# A nanobody against an NTF2 family protein

The target is a nuclear transport factor 2 (NTF2) family protein from Actinomycetota, and the sequence shown may be just one domain of it. The site spans a helix, a neighboring strand and the surrounding loops, and combines hydrophobic and charged side chains.

Target sequence: MIEPTRPVPGWSAAAGRTGLAPPRAIARPDPLLDRLLIAESIARYGWAYDERRLDTMLEGFTEDALWEGSIMGVESIGPFRGRAALREFFGGIARRQTPQRRHAFTNIVVDELGPDTATAHAYILLWSSQDARTTPVTAGPYRFVFVRQDGRWLISELHAGFDAPLDWDRLGD

Starting nanobody (VHH): QVQLQESGGGLVQPGGSLRLSCAASGSIFAFFALGWYRQPPGKQREWVATIFNELFDSYADSVKGRFAISRDNAKNTVYLQMNDLKPEDTAVYYCNARYFFDSSWGQGTQVTVSS

This is the structural model for those sequences.
Amino acid sequence: MIEPTRPVPGWSAAAGRTGLAPPRAIARPDPLLDRLLIAESIARYGWAYDERRLDTMLEGFTEDALWEGSIMGVESIGPFRGRAALREFFGGIARRQTPQRRHAFTNIVVDELGPDTATAHAYILLWSSQDARTTPVTAGPYRFVFVRQDGRWLISELHAGFDAPLDWDRLGD
Amino acid sequence: QVQLQESGGGLVQPGGSLRLSCAASGSIFAFFALGWYRQPPGKQREWVATIFNELFDSYADSVKGRFAISRDNAKNTVYLQMNDLKPEDTAVYYCNARYFFDSSWGQGTQVTVSS
Repeated sequence: MIEPTRPVPGWSAAAGRTGLAPPRAIARPDPLLDRLLIAESIARYGWAYDERRLDTMLEGFTEDALWEGSIMGVESIGPFRGRAALREFFGGIARRQTPQRRHAFTNIVVDELGPDTATAHAYILLWSSQDARTTPVTAGPYRFVFVRQDGRWLISELHAGFDAPLDWDRLGD
Repeated sequence: QVQLQESGGGLVQPGGSLRLSCAASGSIFAFFALGWYRQPPGKQREWVATIFNELFDSYADSVKGRFAISRDNAKNTVYLQMNDLKPEDTAVYYCNARYFFDSSWGQGTQVTVSS
């Protein structure tokens, strides 16, 4: 079988050049609580997804939020805009998947943080467990855009990247 | 493991249409993504289209507006409607069924667009 094209750096929409700001010098009060709450919002997305708590997951997004993804920098997923579209997409996944998934977010950088908006980047390490075995599914970069609404940091955009697992063309069962 | 078999390829004139079918040996309901790839003569296999959950589809830029992917879970079949075909669409077309980064591939069907 012909190998699929490999992911191209910078592939997911605006996340491609992570554009990570230089490390910050502490020259003013740092909004440390907001950084922690943003990181928690990222984690709560993964928890709700993995526990199949769709309503809880969607409450972490704005009403008009954008979700889009790319597989290996080539194949597009979405874009999906609005909670109704997200509900249909993620609901379809939840109805179809029998393995237990674990979205582990690491390497989190909050690299644009204003009073009512923020940008954060993270790695996704996605694991799947079934039949007493846990195996990796994929890894990749995620970029989040947040807005503050009603005292909470809600996801207004999520740009999900999947480097694709090493080619696990099923070699057999 | 699902076996996939493509059909519907053939010779067609530029501007013509073809519908490719991909029959599966079992239920396709569990597959998160079903798609089509193609391999033009002398080139690497390239992505064409993917359908997620019957409700969402995505297309390579080169085929947007001309191709449409669909699935029929009751018949365990994936379709690719190809309209306004161009010589550059000449390729072996492969069906792909994917359970979130796991995949099964068909054997391919030849599409030739020529005068």

All structures and effects here come from computation, not from experiment. Residues are numbered sequentially along each chain, without an antibody numbering scheme. Mutations are always in the binder. Each candidate is compared with the parent, the best design so far, and its mutations are dropped unless it becomes the new parent.

## CDR2 and CDR3 at the target's helix and strand

What does F52D/F101P do? In CDR2, F52 packs against target I77 and F89, while F101 in CDR3 rests on target V137 and T138.

Prediction: Computed binding goes down sharply, and the complex cannot be modelled with confidence. Aspartate puts a charge against hydrophobic residues and proline constrains the loop, so either could be responsible.

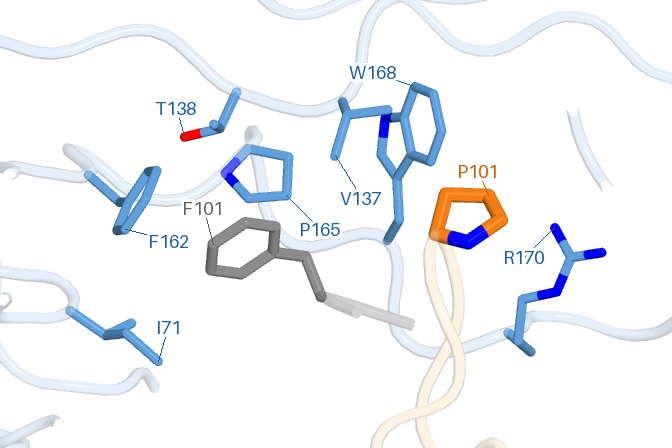
F101P overlaid on the parent's pose near target V137 and T138, with the old side chain gray, the new one orange and target residues blue. These views use one predicted model apiece and draw its polar contacts as dashes; the text counts only contacts that most of the models share.

How does T50Y/R98Y fare? Both T50 in CDR2 and R98 in CDR3 contact target E75, through a hydrogen bond and a salt bridge respectively.

Prediction: The pair is predicted to impair binding severely, leaving no reliable pose. Two bulky rings may crowd the glutamate, and neither supplies a positive charge.

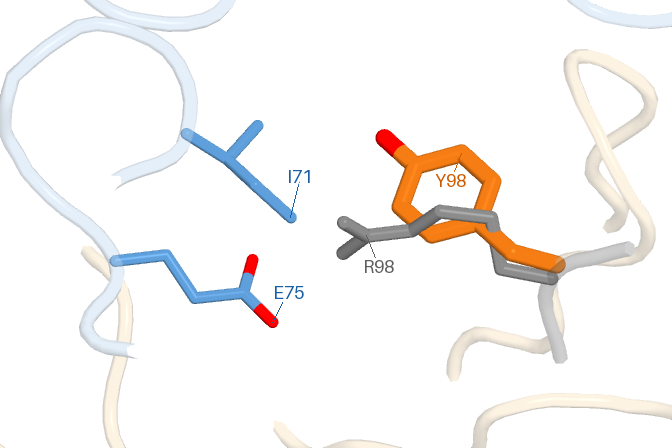
R98Y overlaid on the parent's pose, with target I71 and E75.

What happens with F52H alone, at the phenylalanine that lies against target I77 and F89?

Prediction: Predicted affinity falls steeply, and the binder's placement becomes uncertain. Histidine keeps a flat ring but is smaller and more polar, which suggests that this patch needs a sizeable hydrophobic partner.

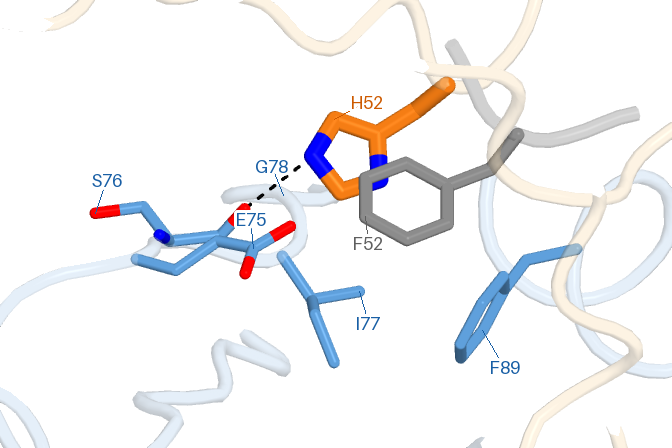
F52H beside target I77 and F89.

What is the effect of N53Y/R98N? N53 in CDR2 hydrogen-bonds to target R96 and the backbone of target F89, and R98 pairs with target E75.

Prediction: Computed binding drops a long way, with no dependable model of the complex. Tyrosine may be too large to sit where asparagine meets the helix, and N98 cannot form a salt bridge. Their separate effects are unknown.

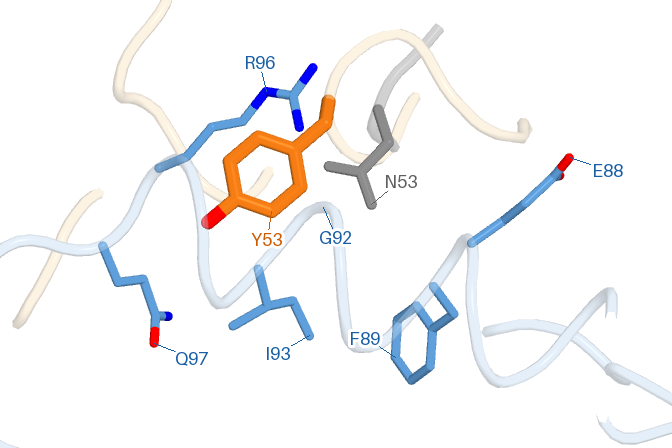
N53Y near target F89, G92 and R96.

## The CDR2 flank and other loop contacts

What does S58T change? S58, at the end of CDR2, lies against target S76 and hydrogen-bonds to its backbone.

Prediction: Predicted affinity falls, and no convincing pose emerges. Threonine retains the hydroxyl, so its extra methyl group probably hinders a close approach to the strand.

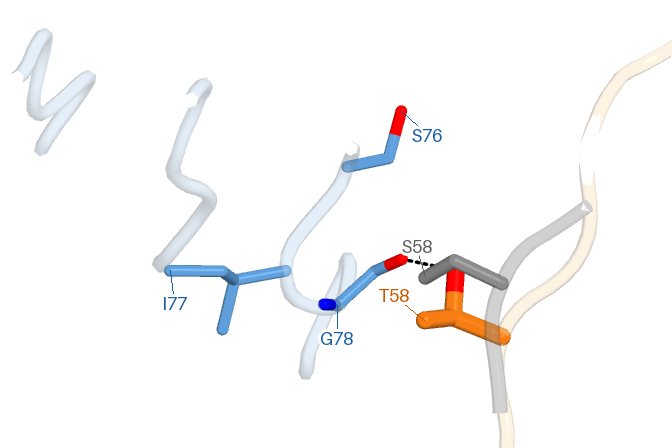
S58T next to target S76, I77 and G78.

How does F32M/S103L compare with the parent? F32 in CDR1 packs on target F89 and I93, whereas S103 in CDR3 only grazes target R170.

Prediction: These mutations are predicted to impair binding, and the docking is uncertain. Flexible methionine may cover the helix less well than a ring, or leucine may be too bulky at position 103.

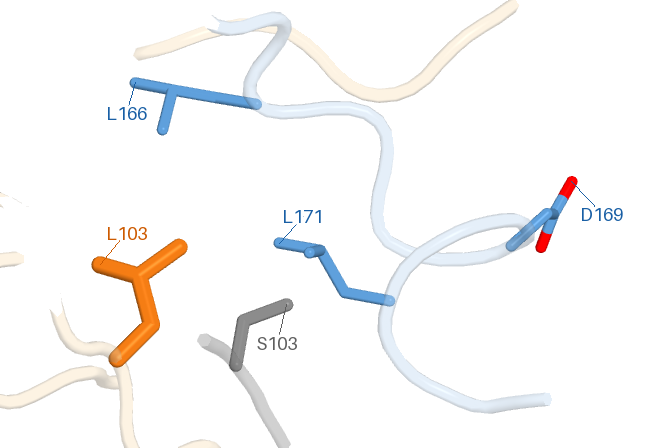
S103L near target L166, D169 and L171.

What follows from F56Y, which adds a hydroxyl to a CDR2 ring nestled among target F80, E88 and F89?

Prediction: Computed binding goes down heavily, and the model no longer settles on a pose. The likely explanation is that this largely nonpolar niche offers the hydroxyl neither room nor a partner.

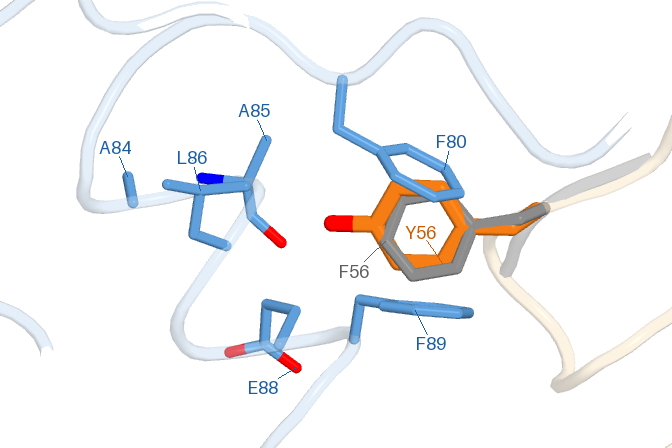
F56Y overlaid on the parent's pose among target F80, A85, E88 and F89.

What about S58G/Y99D? S58 bonds to the backbone of target S76, while Y99 in CDR3 bonds to the backbone of target T98 and packs on target P99.

Prediction: Predicted affinity falls greatly, without a trustworthy pose. Glycine removes the hydroxyl facing the strand, and aspartate may bring unwelcome charge near the target's acidic tail. Either could account for the loss.

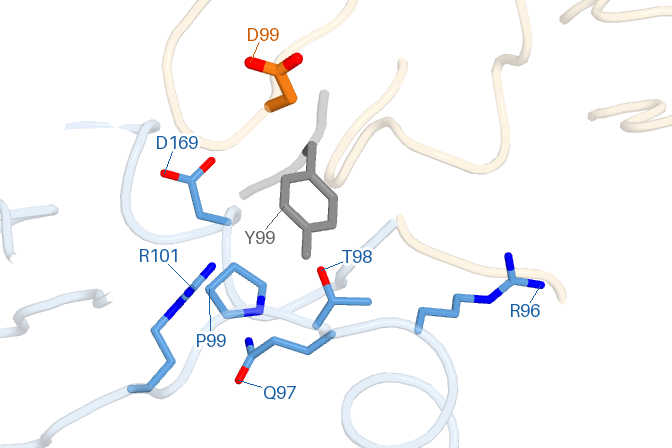
Y99D near target T98, P99 and D169.

## The loops around the target's helix

What does Y99S do by itself, replacing the tyrosine that touches target T98 and P99?

Prediction: Computed binding goes up, and this candidate becomes the parent. S99 makes no lasting contact, but its neighbor F100 now packs on target R96, Q97 and P99, while binder F32 loses touch with target F89. A small, neutral residue seems to let CDR3 seat F100 at the end of the helix.

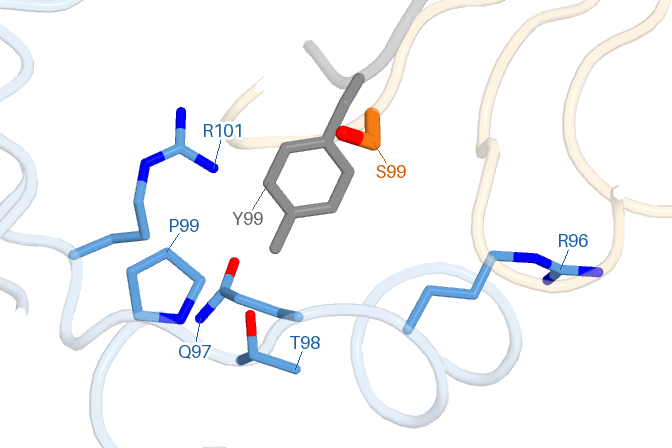
Y99S with target R96, Q97, T98 and P99.

How does L55M/F56L fare in CDR2? L55 only brushes target E88, and F56 packs on target F80, E88 and F89.

Prediction: The pair is predicted to improve binding and is carried forward. M55 packs on target E88 and hydrogen-bonds to it through the binder's backbone. L56 keeps the ring's partners and adds target A85. Binder F32 gains target F89 and G92, although T50 loses its bond to target E75. Leucine plausibly suits the niche by being compact and nonpolar, but the credit cannot be divided between the two mutations.

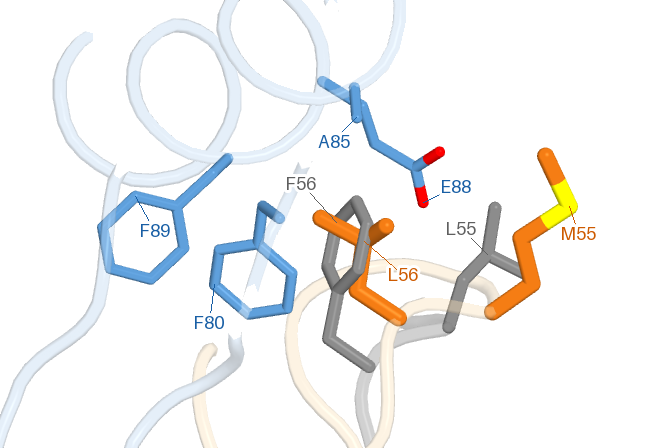
F56L and L55M against target F80, A85, E88 and F89.

What comes of F32V/N53G? F32 now covers target F89, G92, I93, R96 and W168. N53 hydrogen-bonds to target R95, R96 and the backbone of E88.

Prediction: Predicted affinity falls dramatically. V32 hardly reaches target I93 and R96, and G53 only skims target E88. Shrinking both residues probably strips the helix of packing and hydrogen bonds at once.

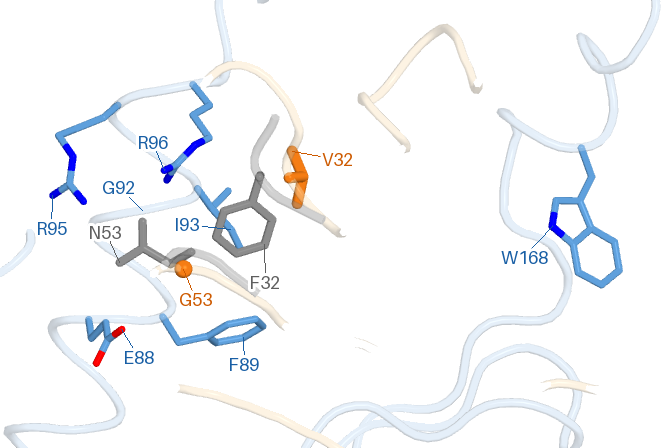
F32V and N53G facing target E88, I93, R95, R96 and W168.

What is the result of M55H/F101S? M55 packs on target E88 and bonds to it through its own backbone, while F101 now has only a glancing contact with target T98.

Prediction: Computed binding goes up substantially, making this the new parent. H55 keeps the same contacts, and S101 has no persistent partner. Elsewhere, binder N53 switches its bond from the backbone of target E88 to the side chain, R98 gains packing on target R170, and framework Q44 reaches target E3. Histidine may suit the acidic neighbor, and serine may spare an exposed hydrophobic ring, but the contacts do not readily explain so large a gain.

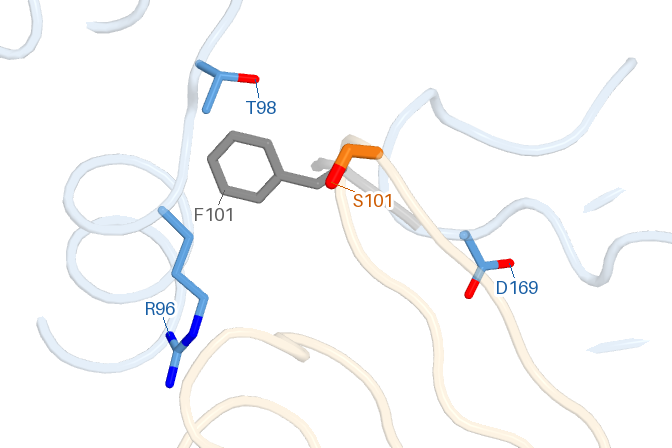
F101S near target R96, T98 and D169.

## The target's C-terminal tail and nearby surface

What does R98K do? R98 forms salt bridges with target E75 and D169 and packs along target D169, R170 and L171.

Prediction: Predicted affinity falls. K98 still lies against target D169, but both salt bridges disappear. Positive charge alone seems insufficient, probably because arginine's longer reach and broad guanidinium group let it span two acids.

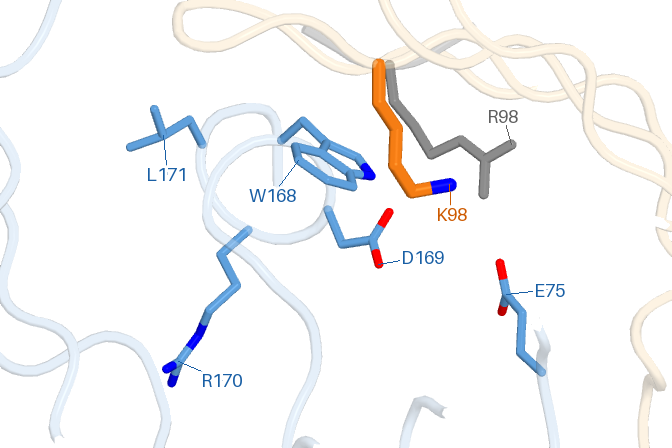
R98K among target E75, D169, R170 and L171.

How does S58M/N96I fare? S58 now bonds to the backbone of target S76 and G78 and packs on target I77. Binder N96, in CDR3, makes marginal contact with target L171.

Prediction: Computed binding goes down markedly, and the binder has no well-defined placement. Methionine adds bulk and lacks a hydroxyl for the strand's backbone, though I96 may contribute too.

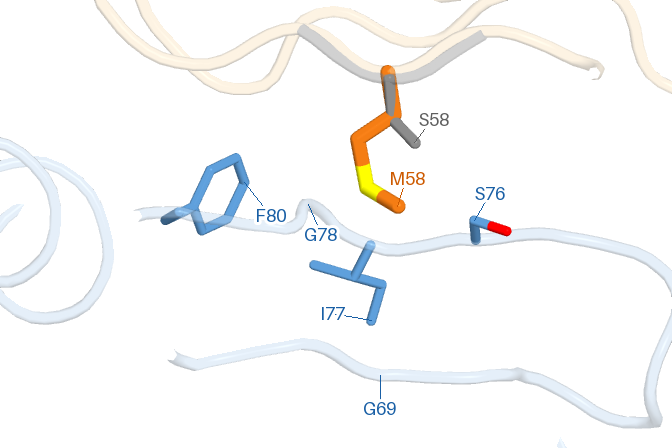
S58M overlaid on the parent's pose near target S76, I77 and G78.

What happens with F52T/S58T? F52 sits among target I77, F80, F89 and W168, and S58 bonds to the backbone of target S76 and G78.

Prediction: The combination is predicted to impair binding greatly, and no credible pose remains. Threonine is probably too small and polar for the hydrophobic cluster, and S58T is unfavorable by itself in the starting design.

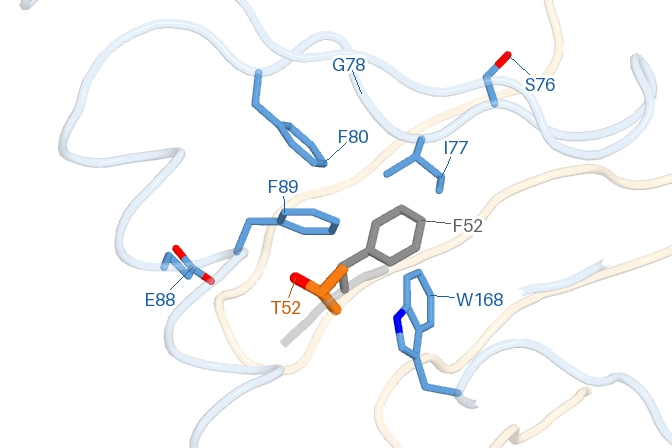
F52T overlaid on the parent's pose among target I77, F80, F89 and W168.

What is the effect of F32L/S103M? F32 packs on target F89, G92, I93, R96 and W168. S103 now rests on target L171 and bonds to the backbone of target L171 and G172.

Prediction: Computed binding goes down. L32 retains only target I93, M103 has no stable contact, and binder A33 and F52 both lose target W168. The hold on the tail appears to loosen, though this candidate alone cannot show which mutation is responsible.

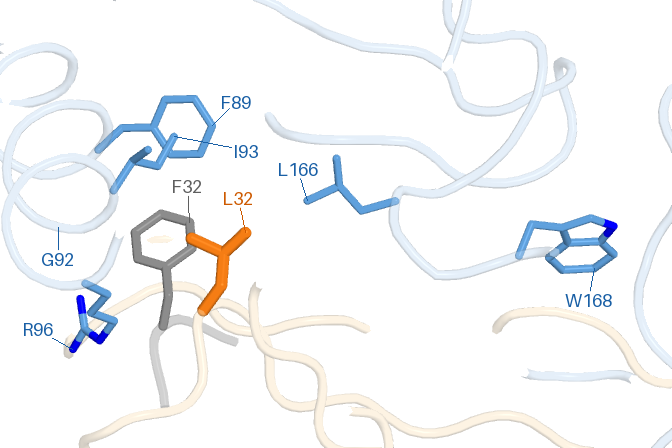
F32L near target F89, I93, R96 and W168.

What does D57S/F100V bring? D57 in CDR2 scarcely meets target F80. F100 packs on target I93, R96, Q97, P99, R101, D167 and W168.

Prediction: Predicted affinity falls. V100 keeps only target D167, and S57 stays at the fringe, near target G78 and F80. Losing the ring that fills the space between helix and tail is the likelier cause, although it is not tested separately.

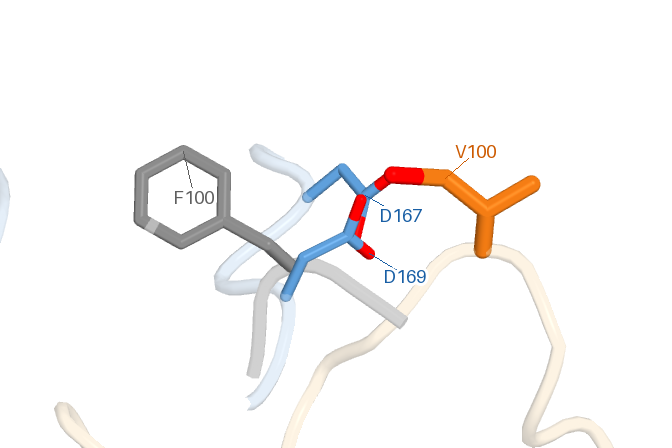
F100V near target D167 and D169, with the parent binder overlaid on the new pose.

What does F32L do alone, at the ring that covers target F89, G92, I93, R96 and W168?

Prediction: Predicted affinity is essentially unchanged, so the parent stays. L32 keeps all of those partners except F89, suggesting that an aromatic ring is not essential here. The loss with F32L/S103M therefore probably comes from S103M, alone or in combination.

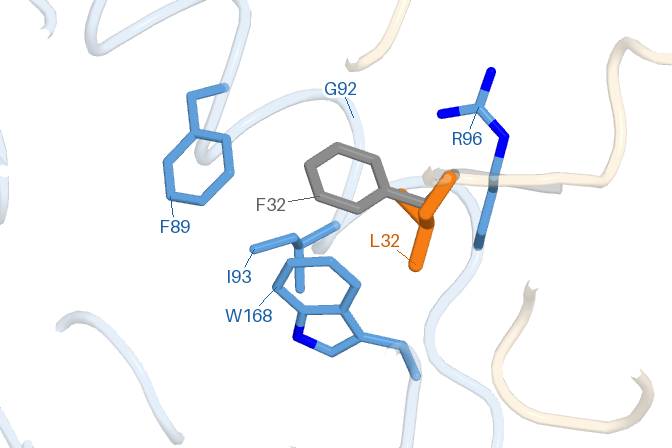
F32L against target G92, I93, R96 and W168.

## The whole interface

The best design is the M55H/F101S candidate, which differs from the start by L55H/F56L/Y99S/F101S. Its interface is modelled confidently, and its predicted affinity is far higher than that of the starting nanobody.

Final nanobody: QVQLQESGGGLVQPGGSLRLSCAASGSIFAFFALGWYRQPPGKQREWVATIFNEHLDSYADSVKGRFAISRDNAKNTVYLQMNDLKPEDTAVYYCNARSFSDSSWGQGTQVTVSS

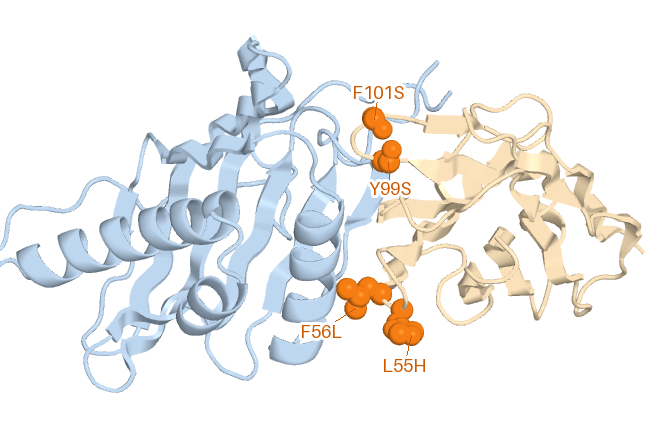
The final complex, with the target pale blue, the binder pale orange and the side chains that differ from the start as orange spheres.

For this target, the predictions favor hydrophobic coverage of the helix and its surroundings. Binder F52 fills the cluster of target I77, F80, F89 and W168, and F100 fits between helix and tail. Position 32 accepts phenylalanine or leucine, and leucine suits position 56.

Around this core, they favor precisely sized polar residues. Binder N53 bonds to target E88, R95 and R96, with H55 also against E88, and R98 bridges target E75 and D169. Serines at 58 and 103 bond to the target's backbone. Small, neutral serines also suit 99 and 101, which need no steady contact of their own. The evidence for positions 53, 55, 100, 101 and 103, and for leucine at 56, comes from paired mutations and is less certain.

The predictions argue against polar replacements at 52, tyrosine at 56, added bulk at 58 or 103, shrinking 53 or 100, and replacing the arginine at 98, even with lysine.